A nanobody against Protease I

The target was Protease I from Pseudomonadota, possibly a single domain of it.

Target sequence: MADLSTRRVLILATNQFEESELFKPRQALLDAGAEVELASIDTDPIQGVVHDEEDGEQITPDMTLDEVDTHRYHALVIPGGVANPDTMRLQKRAIAIVREFMEEGKTVASICHGPWLLVEADVVKGKRMTSWPSVRTDLRNAGAEVVDEEVVVDGNLITSRNPDDLPAFNDALLKALDKVPEAA

Starting nanobody, numbered sequentially along the chain: QVQLQESGGGLVQAGGSLRLSCAASERISNFLAVGWFRQGPGKEREFAAAIRLAVDKTYYADSVKGRFTISRDNDKNTVYLQMNSLKPDDTAVYYCAAELRGVGKFGYKPEQYNYWGQGTQVTVSS

The predicted pose of the binder on its target:
């Protein structure tokens, strides 16, 4: 198990996030010693969902999007759900955060419908990636090389398809953070 | 099973200074916020200062702004309240309070904090 005690990871999510796609990466990072912080539209608790239908657990964000300083973080995690990324992609600050991570070459991990934020940020051209099946045409039209694999790593970008892929997704995320220089 | 222990209280003359410490039984990075509340003679417990740990933002009651400074030391799992220019009206039992990340919400009311220390007496003489 990697020792990530000097790493800080940011999660972006709002209501109707897919429960496992937030909590499992968060727990894997915490178990490895990383600091994990959640930013949302405001600091009210956000509601998880299971398979986009039944209510899951809630979690309180640590900060608002406007309070995020991207220079403090080594990685960005974007969980799925349907309404979560659909709402989040409308938030100009969320899109600016995505662009900042991608422009600086810092790890970005996105799963399921989470890649809608990458489409909105216009940062997928020429990237090899995957997503939930219905998002793949969006990615392709935005210029990505889309594949159907449980995890795709292209430089700093890690993508996966659905909750069944979480073991591979988390493994790739932990490995990417283990390689990051500590001086960041 | 979060435990908080205050120390540093005592008797001080007006205009003096004290530094209160709040030692936590676990990493303070696990907290959403740590706050200091105080209860003066015959008064309700009131907000004095707080820090939101993820964003390093500090908050102060108007009555203490400019005189009190809240800070933290992650390595020692401790939050401090530096109290300068103390006045007799600052006489109170000072309580450290904390709220866990993921569960609670930050605020200025005692009810929003689920974990409390036993309190430390600060007495400011004229």
């Amino acid at each position: 198990m990697a020792d990530l005690s000097t790493r800080r990871v940011l999660i972006l999510a709002t209501n109707q996030f897919e429960e496992s796609e937030l909590f499992k990466p968060r727990q894997a990072l915490l178990d490895a010693g990383a600091e994990v912080e959640l930013a949302s539209i405001d600091t009210d608790p956000i509601q998880g969902v299971v398979h986009d239908e039944e209510d899951g657990e809630q979690i309180t964000p640590d900060m608002t999007l406007d309070e995020v300083d991207t220079h403090r973080y080594h990685a960005l995690v974007i969980p799925g759900g349907v309404a979560n990324p659909d709402t989040m992609r409308l938030q100009k600050r969320a899109i600016a955060i995505v662009r900042e991570f991608m422009e600086e070459g810092k790890t970005v991990a996105s799963i399921c419908h989470g890649p809608w934020l990458l489409v909105e940020a216009d940062v997928v051209k020429g990237k090899r990636m995957t997503s939930w099946p219905s998002v793949r045409t969006d990615l392709r039209n935005a210029g990505a090389e889309v594949v159907d694999e449980e995890v795709v790593v292209d430089g700093n970008l890690i993508t996966s398809r659905n909750p069944d892929d979480l073991p591979a997704f988390n493994d790739a995320l932990l490995k990417a953070l283990d390689k990051v220089p500590e001086a960041a | 099973q979060v435990q908080l222990q205050e120390s540093g209280g005592g008797l001080v003359q007006a205009g003096g200074s004290l530094r209160l410490s709040c030692a936590a039984s676990e990493r303070i990075s696990n907290f959403l916020a740590v706050g200091w509340f105080r209860q003066g003679p015959g008064k309700e417990r009131e907000f004095a200062a707080a820090i939101r740990l993820a964003v390093d933002k500090t908050y102060y009651a108007d009555s203490v702004k400019g005189r009190f400074t809240i800070s933290r030391d992650n390595d020692k799992n401790t939050v401090y309240l530096q109290m300068n220019s103390l006045k007799p009206d600052d006489t109170a039992v000072y309580y450290c309070a904390a709220e866990l990340r993921g569960v609670g919400k930050f605020g200025y009311k005692p009810e929003q904090y689920n974990y409390w220390g036993q309190g430390t007496q600060v007495t400011v003489s004229s």

All structures here were computer models, and every binding outcome was predicted from them rather than measured.

1. If N114H were made in the binder's CDR3, binding would probably be about the same. Neither the asparagine nor the histidine held a steady contact with the target, so there seemed little to gain or lose. The starting design remained the running best.

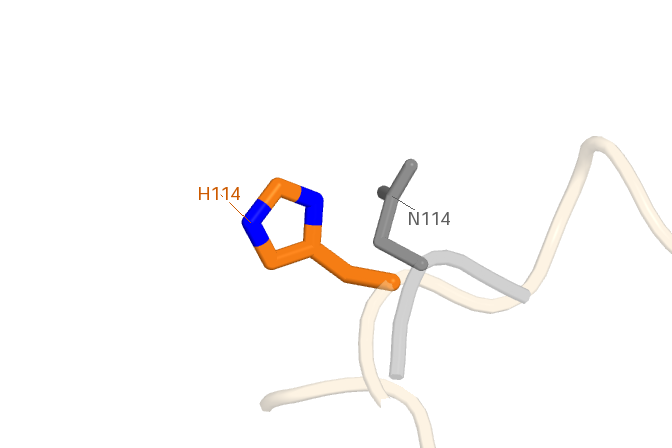
Close-up of N114H, with the old side chain gray, the new one orange and no target residue (blue in these views) near enough to draw. Throughout, dashed lines are the polar contacts of just the one model drawn; only those that persist from model to model count as bonds in the text.

2. The R52D variant, in CDR2, was predicted to bind far less strongly than the running best. R52 had hydrogen-bonded to the backbone of target D62 and formed a salt bridge with E67, on a target helix. The variant could not be placed with confidence, plausibly because a short, negative side chain cannot do either job beside those acids.

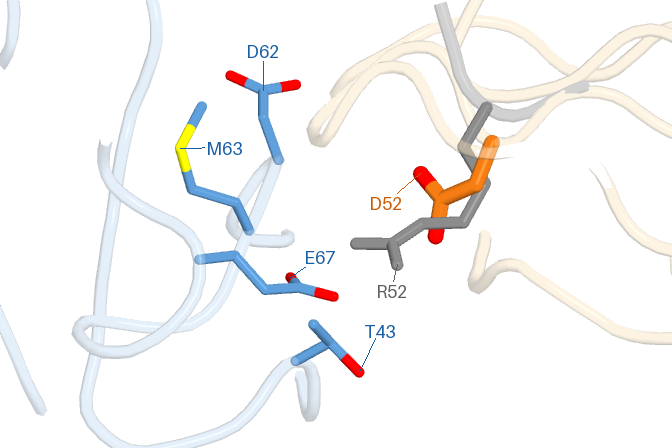
R52D laid onto the earlier design's pose, with target T43, D62, M63 and E67.

3. Following G102E in CDR3, predicted binding was sharply reduced. G102 had made a backbone-to-backbone hydrogen bond with T60, in a target loop, and with glutamate no reliable pose emerged. Such a bond draws two main chains close together, which may leave little room for a side chain.

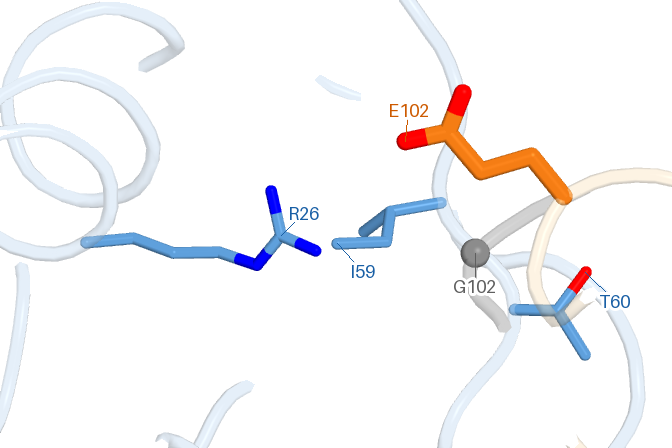
G102E, with target R26, I59 and T60.

4. For S29G in CDR1, the model expected binding to hold roughly level. The serine had hydrogen-bonded to E35, on a target strand, whereas glycine made no lasting contact. That bond apparently contributed little, and the running best kept its serine.

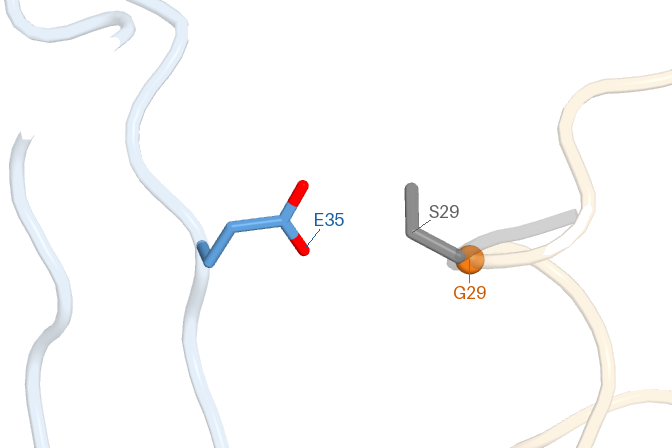
S29G, with target E35.

5. If L32Y were made in CDR1, binding would probably be severely compromised. The leucine had only grazed target P61 and D62, yet the tyrosine variant had no dependable pose. So light a contact did not explain the loss, though the ring may have crowded the neighboring binder loops.

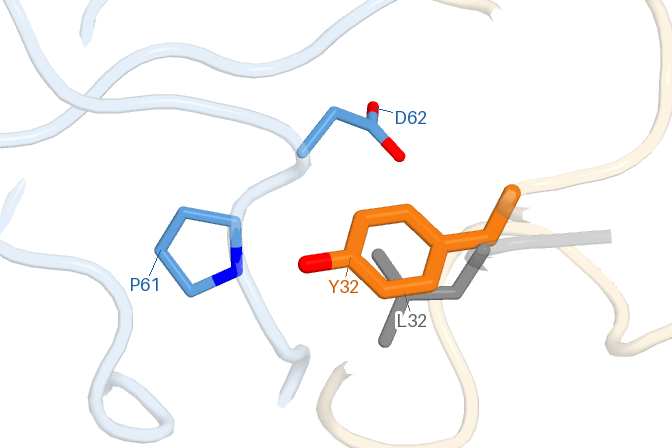
L32Y, with target P61 and D62.

6. The R52Y variant bound far less strongly than the running best in the model, which could not settle on a complex. Tyrosine can donate a hydrogen bond, but it has no positive charge to pair with target E67. Together with the aspartate result, this suggested that the site favored arginine's charge and reach.

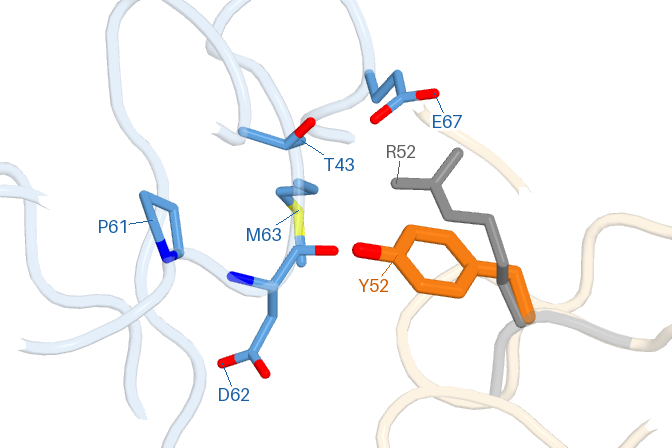
R52Y laid onto the earlier design's pose, with target T43, P61, D62, M63 and E67.

7. Following K57R in CDR2, computed binding was reduced. Arginine kept the lysine's salt bridge to target E67 and also packed against that residue, as did binder V55. However, the binder's framework R72 now lay close to the target's own R72. Repulsion between the two may have outweighed the added packing.

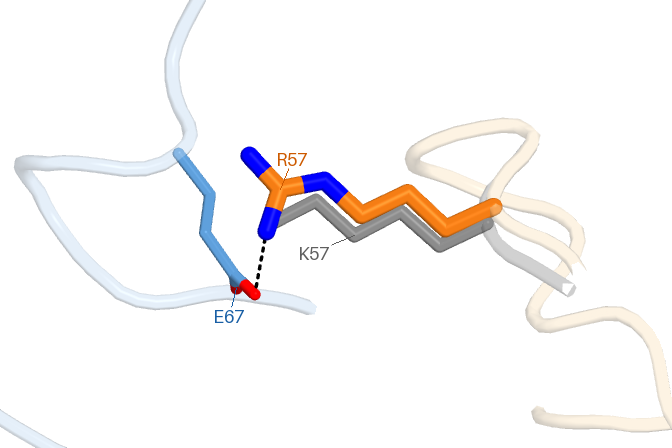
K57R, with target E67.

8. For G102L, the model expected binding to fall steeply. It found no trustworthy pose to replace the one in which glycine bonded to the backbone of target T60. A hydrophobic side chain had now fared as poorly as an acidic one, pointing to limited space or a backbone shape that needs glycine.

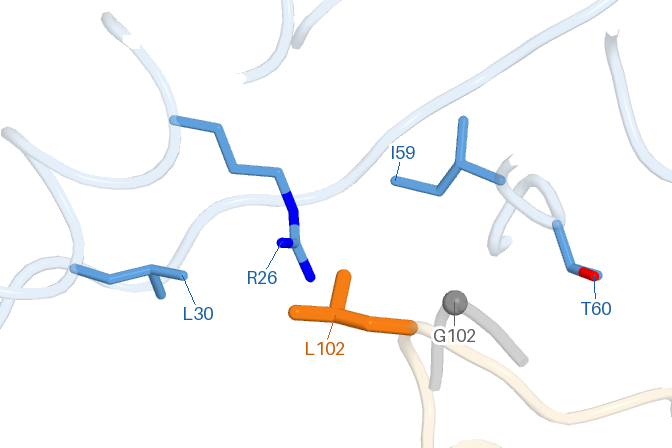
G102L laid onto the earlier design's pose, with target R26, L30, I59 and T60.

9. If K57L were made, binding would probably be badly compromised. Leucine could not form the salt bridge to target E67, and the variant's placement was uncertain. Removing the charge cost more than exchanging it for arginine, so it appeared to matter, with lysine its better carrier.

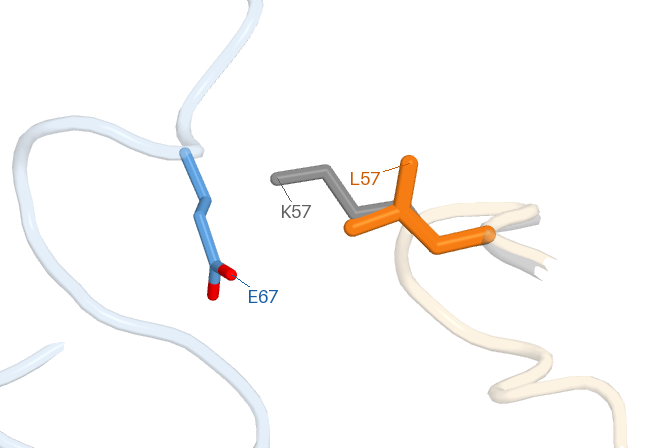
K57L, with target E67.

10. The variant combining R27I and S29N in CDR1, A54F in CDR2 and G102V in CDR3 was predicted to bind far less strongly than the running best. Binder R27 had formed a salt bridge and S29 a hydrogen bond with target E35, while A54 had rested against target E37 and D62. No convincing pose remained. Losing the glycine next to target T60 could have sufficed, given the earlier variants, but the four effects could not be separated.

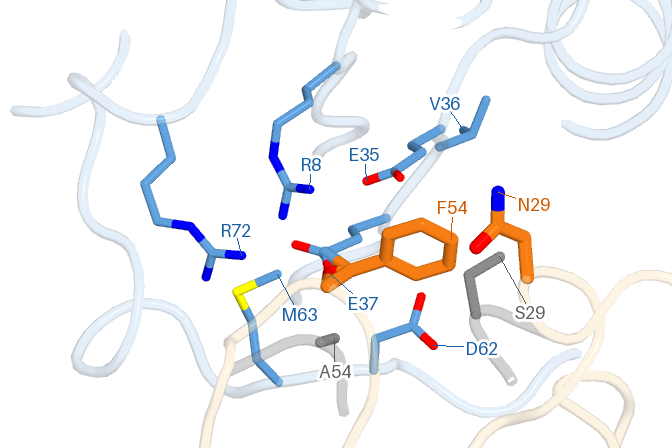
A54F and S29N, with target R8, E35, V36, E37, D62, M63 and R72.

11. Following R52N, V55H, K57R and G102S together, predicted binding was greatly reduced, and the model offered no credible complex. The set removed the arginine that held target D62 and E67, the valine that lay against target M63 and the glycine bonded to target T60. It also included K57R, already unfavorable alone. No single substitution could be blamed, and the starting design was still the running best.

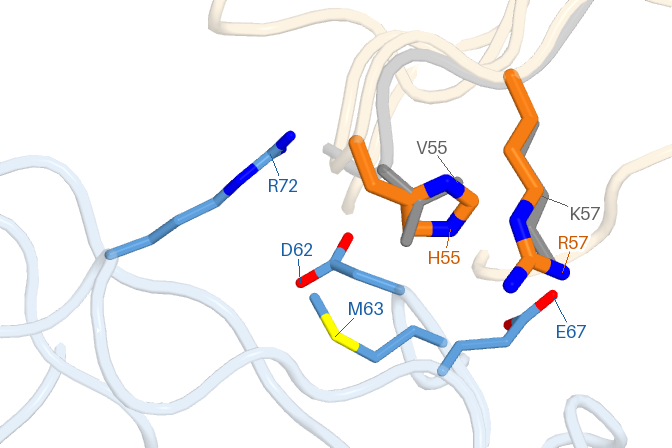
V55H and K57R laid onto the earlier design's pose, with target D62, M63, E67 and R72.

12. For L100Q in CDR3, the model expected binding to rise. Neither residue touched the target consistently, but contacts shifted elsewhere. Binder R27 gained a hydrogen bond to the backbone of target G33, S29 packed against target E35 and V55 against target E67, while binder G104 lost its backbone hydrogen bond to target T60. The polar glutamine presumably acted indirectly, perhaps by changing how CDR3 sat. This variant became the running best.

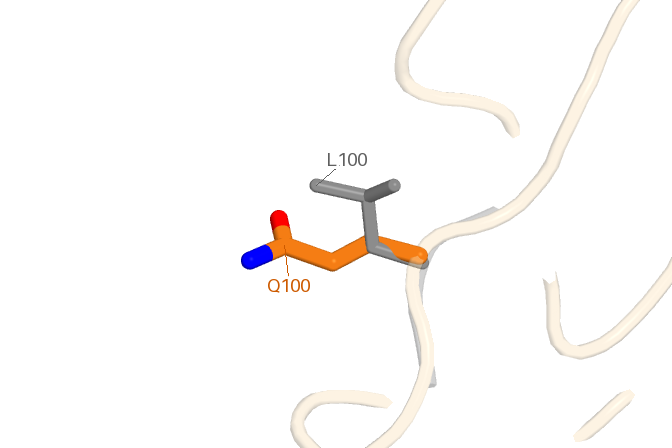
L100Q, with no target residue near enough to draw.

13. If A54Y and D56E in CDR2 were made along with R101N and K105T in CDR3, binding would probably be heavily compromised. In the running best, A54 lay against target E37 and made a backbone hydrogen bond to target R72, which binder D56 only brushed. Binder R101 formed salt bridges with target E37 and D62, and K105 formed one with target D44 while packing against T43. The variant had no reliable pose. Stripping two positive charges from this acidic surface was a likely cause, although neither loss was tested alone.

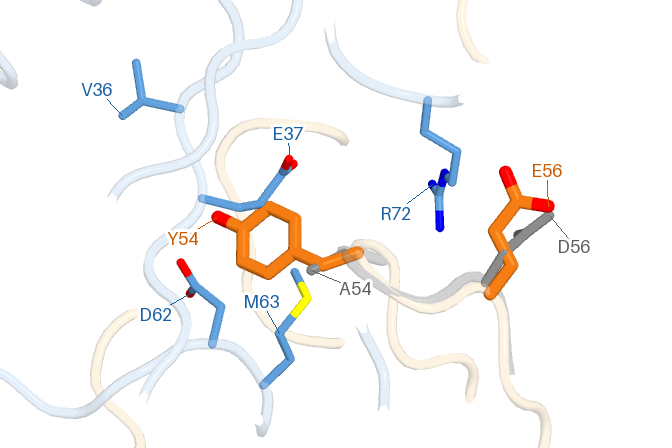
A54Y and D56E laid onto the earlier design's pose, with target V36, E37, D62, M63 and R72.

14. The L32K variant was computed to bind far less strongly than the running best. The leucine had made only glancing contact with target D62, and although lysine might have paired with that acid, the model could not position the variant confidently. With tyrosine also poorly tolerated, leucine may have been supporting the shape of the binder's loops.

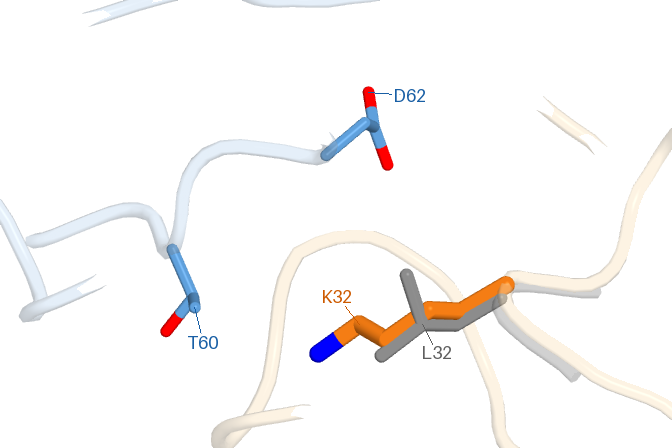
L32K, with target T60 and D62.

15. Following A54I, predicted binding was enhanced. Isoleucine packed against both E37 and D62 of the target, giving up alanine's backbone hydrogen bond to target R72. Binder K57 now packed against target E67, R101 hydrogen-bonded to the backbone of target V36, and G104 regained its bond to target T60. In CDR1, R27 lost its bond to target G33 and S29 let go of target E35. The larger, branched side chain probably filled the space better, seating CDR2 and CDR3 at some cost to CDR1. A54I joined L100Q in the running best.

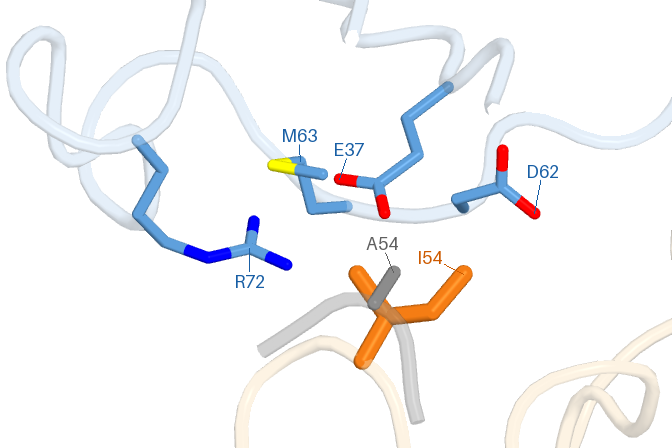
A54I, with target E37, D62, M63 and R72.

16. For R27K and S29K in CDR1 together with V103I and N114H in CDR3, the model expected binding to rise. The salt bridge to target E35 changed hands: K27 made no steady contact, while K29 took over the pairing. I103 skimmed target T60 as valine had, and H114 remained out of contact. A better-placed charge was a plausible reason for the gain, but no variant isolated it. All four substitutions were carried into the running best.

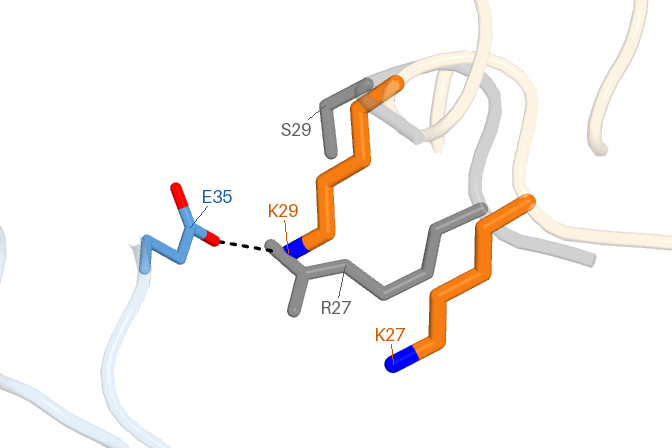
S29K and R27K, with target E35.

17. If R52Y were made in this running best, binding would probably be severely compromised. Arginine's bonds to target D62 and E67 disappeared, and the binder adopted a different pose, with tyrosine lying against target Q27. The accumulated substitutions apparently could not hold the original arrangement without R52.

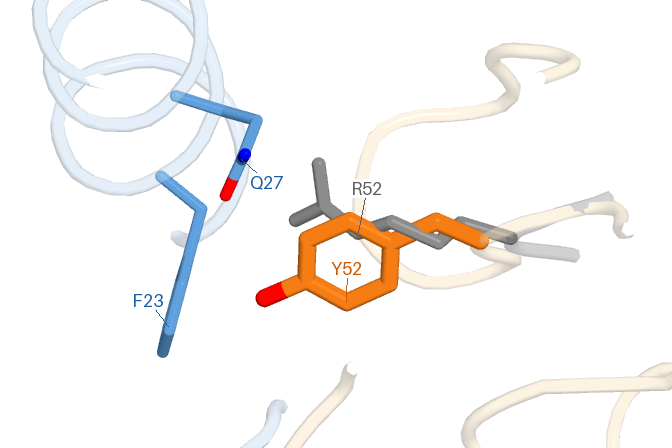
R52Y, with the old binder laid onto the new pose and target F23 and Q27 drawn.

The best design overall was variant 16, carrying R27K, S29K, A54I, L100Q, V103I and N114H. It was predicted to bind far more strongly than the starting nanobody, and its interface was modeled with confidence.

Final sequence: QVQLQESGGGLVQAGGSLRLSCAASEKIKNFLAVGWFRQGPGKEREFAAAIRLIVDKTYYADSVKGRFTISRDNDKNTVYLQMNSLKPDDTAVYYCAAEQRGIGKFGYKPEQYHYWGQGTQVTVSS

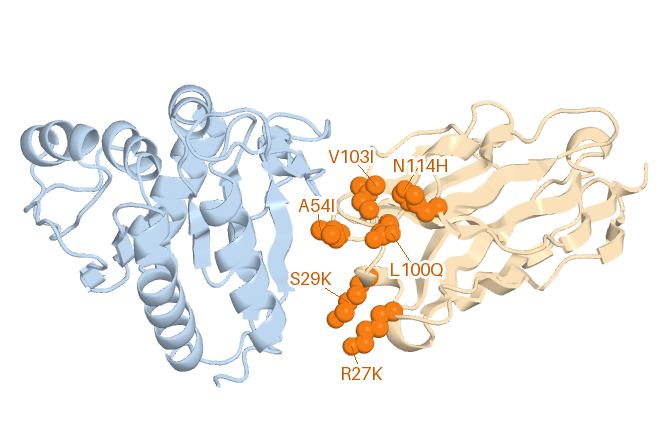
The whole final complex, with the target pale blue, the binder pale orange and side chains that differ from the start as orange spheres.

So what did this target want? The predictions favored positive side chains set against its acidic residues: binder R52 and K57 at target E67, R101 at D62, K105 at D44 and K29 at E35. The evidence was firmest for arginine at 52 and lysine at 57, where substitutions were tested singly. Between those charges, the predictions favored medium-sized hydrophobic residues, with binder I54 against target E37 and D62, and V55 against M63 and E67. They also favored glycine at 102, which, along with G104, hydrogen-bonded through its backbone to target T60. At positions with little or no direct contact, leucine was preferred at 32 and glutamine at 100.

The predictions argued against removing the positive charge at 52 or 57, swapping K57 for arginine, adding a side chain at 102, or putting tyrosine or lysine at 32. Aromatic residues at 54 appeared only in poorly performing combinations, so their own effect remained unknown.